Q: What is the target?

A: A TamB domain-containing protein (translocation/assembly module) from Enterobacteriaceae, possibly just one domain of it. Its site includes the strand from lysine to alanine near the N-terminus, adjoining loops and hydrophobic residues on other strands.

Q: The target sequence is: MNASGAIGVSQKVKIEAYGQSLDLNRAMARFNGPVSNPTLDVDANKSVQGSTVGVRVTGTASVPNIQIY

The starting nanobody is: QVQLVESGGGLVQAGGSLRLSCAASGRTISTYAMGWFRQAPGKEREIVGAINSSGKITYYADSVRGRVTISRDYAQNTVYLQMNSLKPEDTAVYYCAASKIFIGGLVGYEGAYQYWGQGTQVTVSS

Structure prediction before any mutation:
């Protein structure tokens, strides 16, 4: 099955880091063929005590690249 | 720094129940997301369920939905997996895992978890 689309808008996908609920800036899954392995583009962060804590997810669903910033 | 030790596994008759425990030491896991995974002989390790740091969000794999419950005891630094209505296909080594992050939709990705227990065997006889 082929599809295109994204993981929903900011209020739908819950992302946390270090116990902090992050604000979702972008959450997309891009399908350019079979739906089994979309390309991910997720960015979420939160300002905590003047610093930013965030998570960036790239890569594919089967081999995601998860970066905490 | 975080050590996870599973316990409570064993032999149980089909239709029975078991409660697995995952005791953490070295550091409190109160801000960690926790996952339970299992690996049957000859199969890949798979997610059973996950729970976020606050305990308010849980995920369960379709194969166990309605039969398992994950809970946390923050005072004991422990996570539980209650399994009911056990089937022979639930036979596996069960692993507890901890992650600094919780990402809905990726709770089954093993690479997101930084700490793993050594596993406890659950055997369900027919």
């Amino acid at each position: 099955m082929n599809a295109s689309g994204a993981i929903g808008v900011s209020q739908k996908v819950k992302i946390e880091a270090y116990g902090q609920s992050l604000d979702l800036n972008r959450a997309m899954a891009r399908f350019n063929g079979p739906v089994s392995n979309p390309t991910l583009d997720v960015d979420a962060n939160k300002s905590v005590q003047g610093s930013t804590v965030g998570v960036r997810v790239t890569g594919t669903a089967s081999v995601p690249n998860i970066q905490i910033y | 720094q975080v050590q996870l030790v599973e316990s409570g596994g064993g032999l149980v008759q089909a239709g029975g129940s078991l409660r697995l425990s995952c005791a953490a030491s070295g550091r409190t896991i109160s801000t960690y997301a926790m996952g339970w995974f299992r690996q049957a002989p000859g199969k890949e390790r798979e997610i059973v369920g996950a729970i976020n740091s606050s305990g308010k969000i849980t995920y369960y794999a379709d194969s166990v939905r309605g039969r398992v419950t994950i809970s946390r005891d923050y005072a004991q630094n422990t996570v539980y997996l209650q399994m009911n209505s056990l089937k022979p296909e639930d036979t596996a080594v069960y692993y507890c895992a901890a992650s600094k992050i919780f990402i809905g939709g990726l709770v089954g990705y093993e690479g997101a978890y930084q700490y793993w227990g050594q596993g406890t065997q659950v055997t369900v006889s027919s």

How should I read the results?

A: Every structure and change in binding is computed, not measured. Numbering is sequential along each chain, not by an antibody scheme. Mutations are always in the binder.

Q: The first mutant has K100→P and L106→E in CDR3. K100 packs against target Y18 and shares a backbone hydrogen bond with it; L106 touches target L40. Is the predicted grip tighter?

A: Seemingly not; it stays similar, so the start remains the running best. P100 keeps both interactions and adds target I68, while E106 has no steady partner. A gain and a loss may cancel.

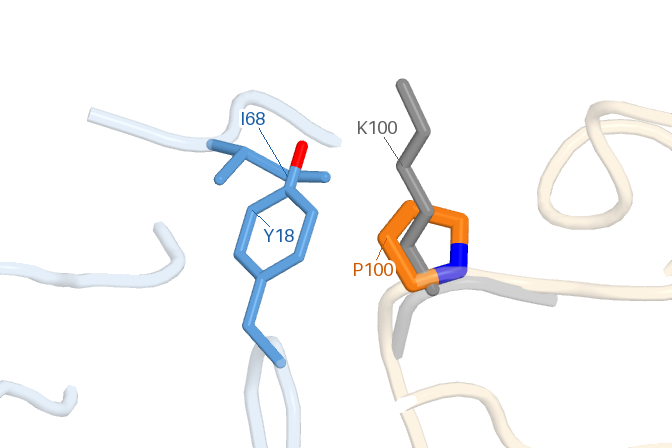
K100→P beside target Y18 and I68, with the old side chain gray, the new one orange and the target blue. The close-ups each come from a single predicted structure, whose polar contacts are dashed; only those that persist from model to model count as bonds in the text.

Q: I101 touches target A17, I66 and I68; I103 touches I15 and I66. Are I101→K and I103→R predicted to be beneficial?

A: No, highly detrimental, with no reliable binding pose. Placing charges against a hydrophobic patch is probably costly.

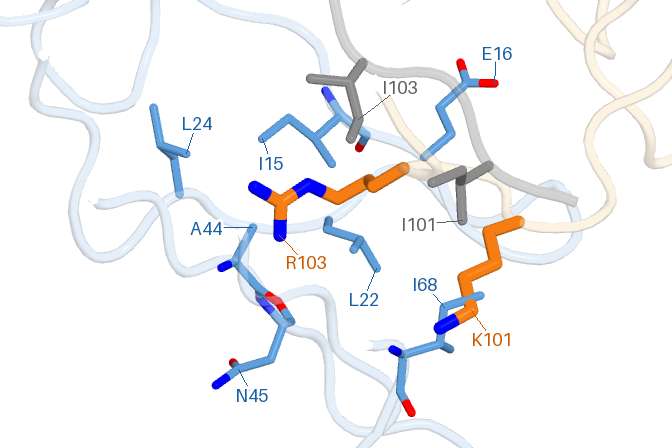
I101→K and I103→R, overlaid on the earlier pose near target I15, E16 and I68.

Q: Now I101→V, at that same patch, with Y109→H, whose tyrosine rests on target P64 and I66. Bad news for modelled binding?

A: No, it rises, and this becomes the running best. V101 trades target I66 for V55, H109 keeps P64, and binder L106 reaches V57. Smaller side chains may let CDR3 settle better, though neither mutation is isolated.

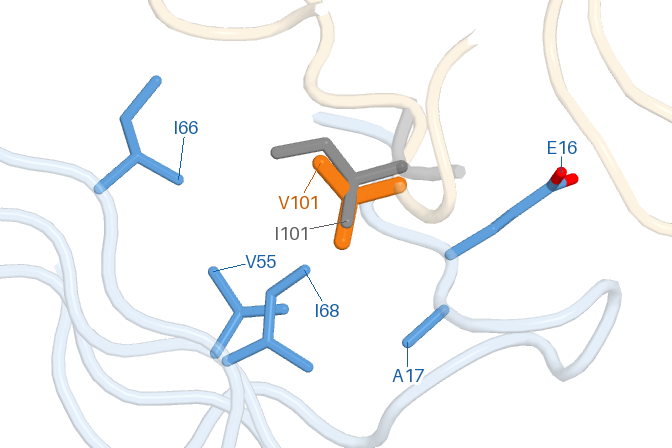
I101→V among target A17, V55, I66 and I68.

Q: Y32→L changes a CDR1 residue with no steady contact, and K100→P one that now touches target Y18 and I68. How does predicted affinity compare?

A: It outperforms the running best and replaces it. Both positions keep their contact patterns, while binder R27 gains target Y18 and T31 loses its bond to G19, among other shifts. Proline may stiffen CDR3 usefully, but L32 could also contribute.

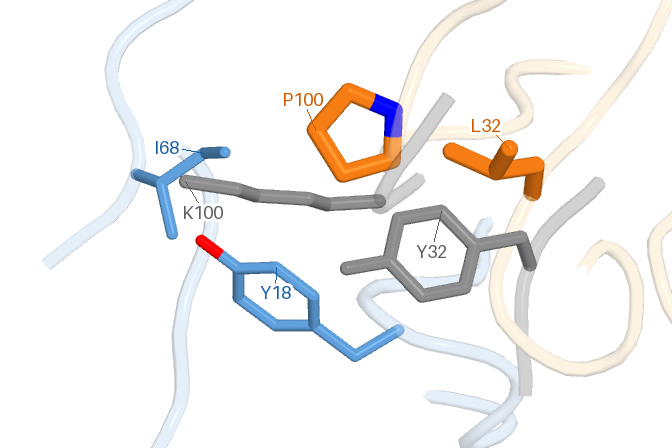
K100→P and Y32→L, with target Y18 and I68.

Q: Take S53→H, P100→Y and F102→V. In CDR2, S53 hydrogen-bonds to target E16; P100 touches Y18 and I68; F102 lies against K14 and E16, bonding to the latter's backbone. True or false: predicted binding changes very little.

A: False; it deteriorates sharply, leaving no dependable pose. Crowding at 53 or 100, or lost aromatic packing at 102, could be responsible.

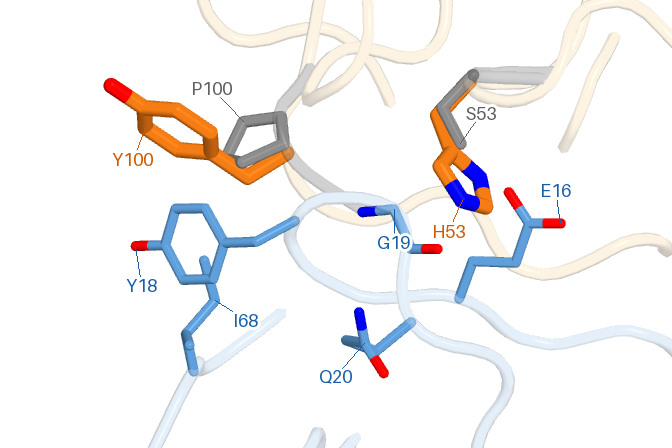
P100→Y and S53→H, overlaid on the earlier pose near target E16, Y18 and I68.

Q: F102 lines the target strand, and I103 meets target I15 and I66. With F102→M and I103→P, does the modelled binder hold tighter?

A: Seemingly not; its grip loosens greatly and the pose is uncertain. Proline lacks a backbone NH and may distort this strand-pairing segment, although losing the phenyl ring could matter too.

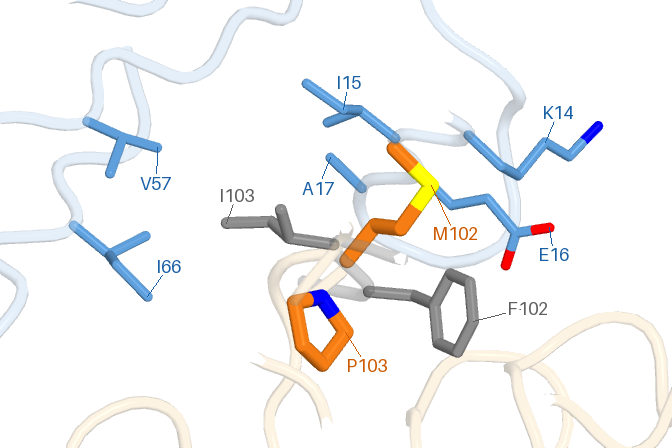
F102→M and I103→P, overlaid on the earlier pose near target K14, I15, E16 and I66.

Q: V101 touches target V55, I66 and I68, G104 bonds backbone to backbone with K14, and H109 touches A61 and S62, bonding to the A61 backbone. Do the predictions count V101→I, G104→F and H109→F as beneficial?

A: No, strongly detrimental. I101 adds target A17 and F104 keeps its bond, but F109 cannot donate histidine's hydrogen bond. Binder P100, I103 and L106 also lose packing, suggesting that added bulk displaces the loop.

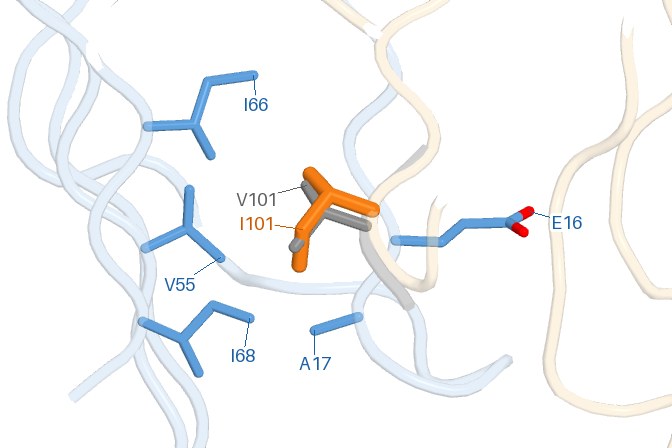
V101→I among target A17, V55, I66 and I68.

Q: What about V101→Y and G104→R, again at the hydrophobic patch and the bond to target K14? Is that bad news?

A: Yes, predicted binding suffers badly, and no credible pose emerges. Tyrosine may overfill the space, while arginine brings bulk and positive charge near a lysine.

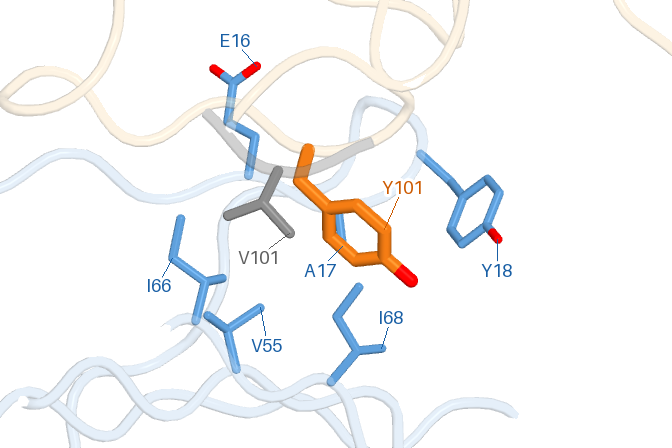
V101→Y near target A17, V55, I66 and I68.

Q: P100→M, V101→L and F102→Y alter the stretch spanning target K14, E16, Y18 and the hydrophobic patch. How does computed affinity compare with the running best?

A: It falls far short. The backbone bonds survive and Y102 keeps phenylalanine's contacts, but M100 and L101 both lose target I68, and binder I103 loses I66. Hydrophobic character alone is apparently insufficient; shape seems to matter.

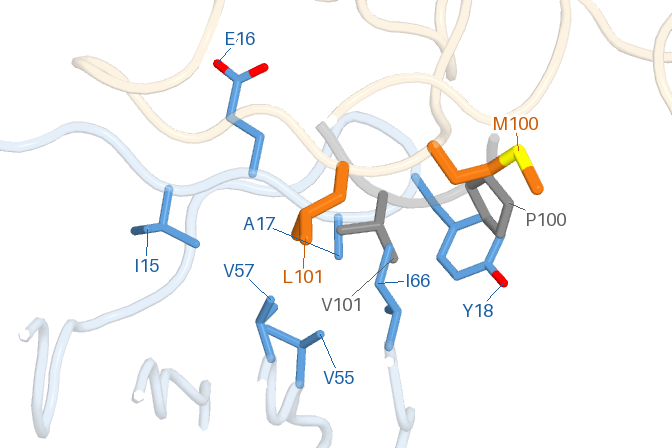
V101→L and P100→M near target A17, Y18, V55 and I66.

Q: In CDR1, T31 touches target Y18; F102 covers K14 and E16, and I103 meets I15 and I66. True or false: T31→V, F102→L and I103→L barely change predicted binding.

A: False; it drops steeply, with no trustworthy pose. The mutations look mild, but a flat ring at 102 and strand-favoring β-branching at 103 may be hard to replace.

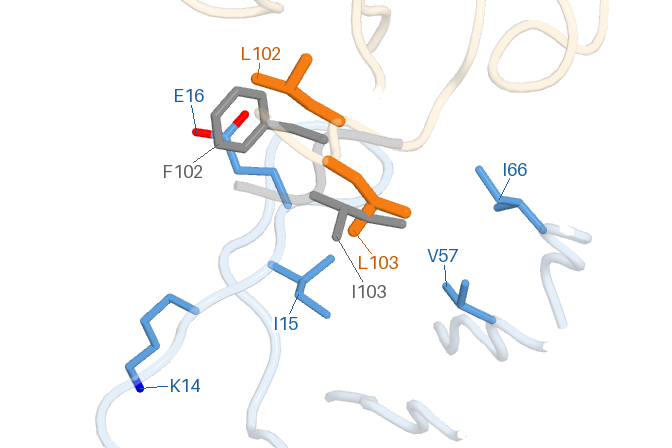
I103→L and F102→L near target K14, I15, E16 and I66.

Q: S53 bonds to target E16, and CDR3's G111 grazes P64 and I66. Do S53→Q and G111→F tighten the expected hold?

A: Seemingly not; it is much looser, and the placement is unreliable. There may be no room for a ring at 111, or glutamine may be too long to replace serine.

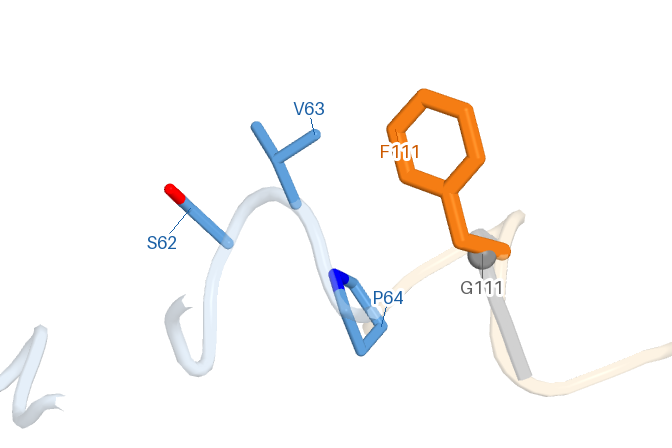
G111→F near target S62, V63 and P64.

Q: S30, in CDR1, only brushes target G19, while P100 sits against Y18 and I68. Are S30→N and P100→K modelled as beneficial?

A: No, detrimental. N30 has no steady contact and K100 keeps proline's partners, but binder R27 loses target Y18, S53 loses E16 and F102 loses K14. That fits an indirect role for proline, without clearing N30.

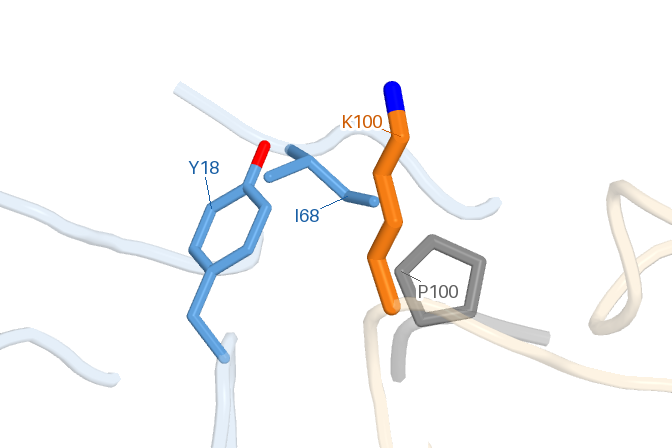
P100→K beside target Y18 and I68.

Q: G104 bonds to target K14, and G111 lies lightly against P64 and I66. Are G104→A and G111→A bad news in the predictions?

A: Yes, binding suffers. Both alanines keep those interactions, but surrounding contacts shuffle, with binder V101 losing target I66 and L106 trading L40 for V57. At least one position may need glycine's small size or backbone freedom.

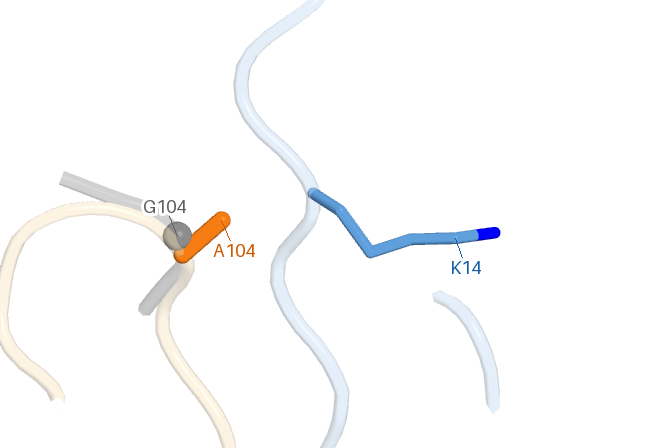
G104→A beside target K14.

Q: S30 skims target G19, and CDR3's A112 skims P64 and I66. Where do S30→Q and A112→E leave predicted affinity?

A: Short of the running best. Q30 still skims G19, and E112 only I66. The contacts explain little, though a carboxylate may suit this nonpolar surface poorly.

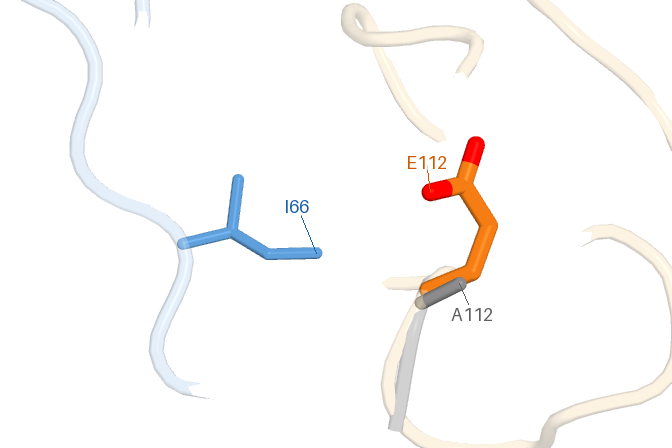
A112→E near target I66.

Q: R27 in CDR1 touches target Y18, G104 bonds to K14, and L106 touches L40, A61 and P64. True or false: R27→P, G104→Y and L106→I leave computed binding much the same.

A: False; it deteriorates. P27 loses Y18 and I106 loses L40, though Y104 keeps its bond. Lost packing on both sides of the site is a plausible cause.

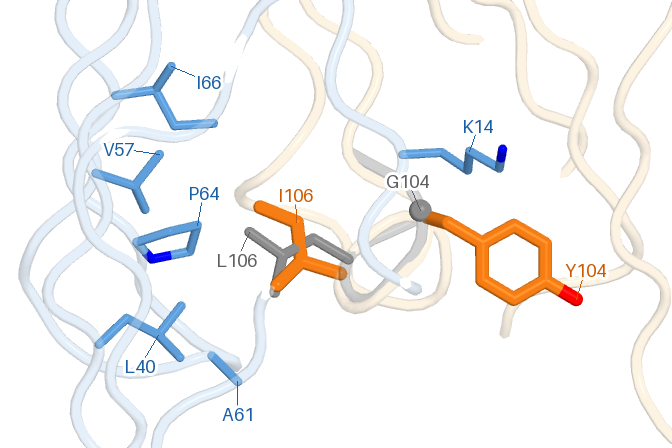
L106→I and G104→Y near target K14, L40, A61 and P64.

Q: In CDR3, G108 and Q114 have no steady contact, and A112 just reaches target P64 and I66. Do G108→P, A112→Y and Q114→W give a tighter predicted hold?

A: Seemingly yes, making this the running best. Y112 packs against P64 and hydrogen-bonds to the A61 backbone, W114 covers I68, and binder I103 gains V57, though a few contacts elsewhere lapse. The rings probably bury exposed hydrophobic surface, while P108, still without a partner, may stiffen the loop. Their separate shares are unknown.

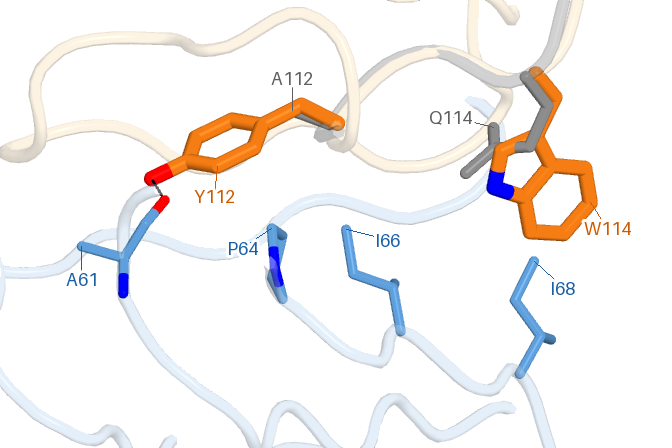
A112→Y and Q114→W with target A61, P64, I66 and I68.

Q: Which design is best overall?

A: That last mutant, predicted to bind far better than the start, with a confidently modelled interface. It carries Y32→L, K100→P, I101→V, G108→P, Y109→H, A112→Y and Q114→W.

Its sequence is: QVQLVESGGGLVQAGGSLRLSCAASGRTISTLAMGWFRQAPGKEREIVGAINSSGKITYYADSVRGRVTISRDYAQNTVYLQMNSLKPEDTAVYYCAASPVFIGGLVPHEGYYWYWGQGTQVTVSS

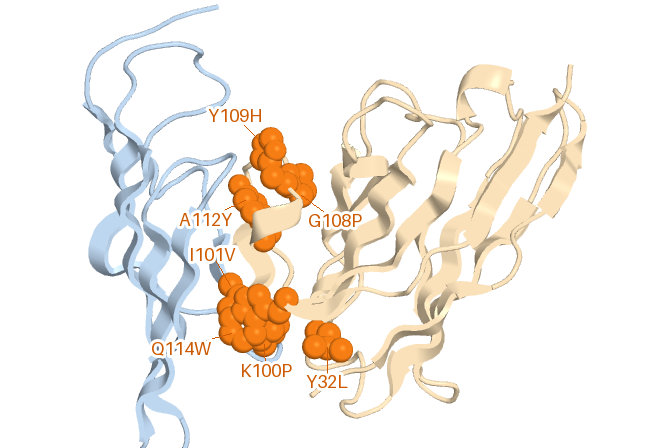
The whole final complex, with the target pale blue, the binder pale orange and side chains differing from the start as orange spheres.

Q: What does this target want from a binder?

A: The predictions favor a CDR3 that pairs like a strand, with binder positions 100, 102 and 104 bonding to the backbone of target Y18, E16 and K14. They favor proline at 100, phenylalanine at 102 and glycine at 104. Between those, compact β-branched V101 and I103 cover target I15, V55, V57, I66 and I68.

Around that core, the favored binder has aromatics at 112 and 114 against target P64 and I68, L106 on L40, H109 by S62, R27 and T31 on Y18, and N52 and I57 on E16 and K14.

Mutants with charge or extra bulk at 101, or replacements for S53, F102, I103, G104 or G111, all fare worse in the predictions. Since mutations come in groups, these are choices to avoid provisionally, not individually established causes.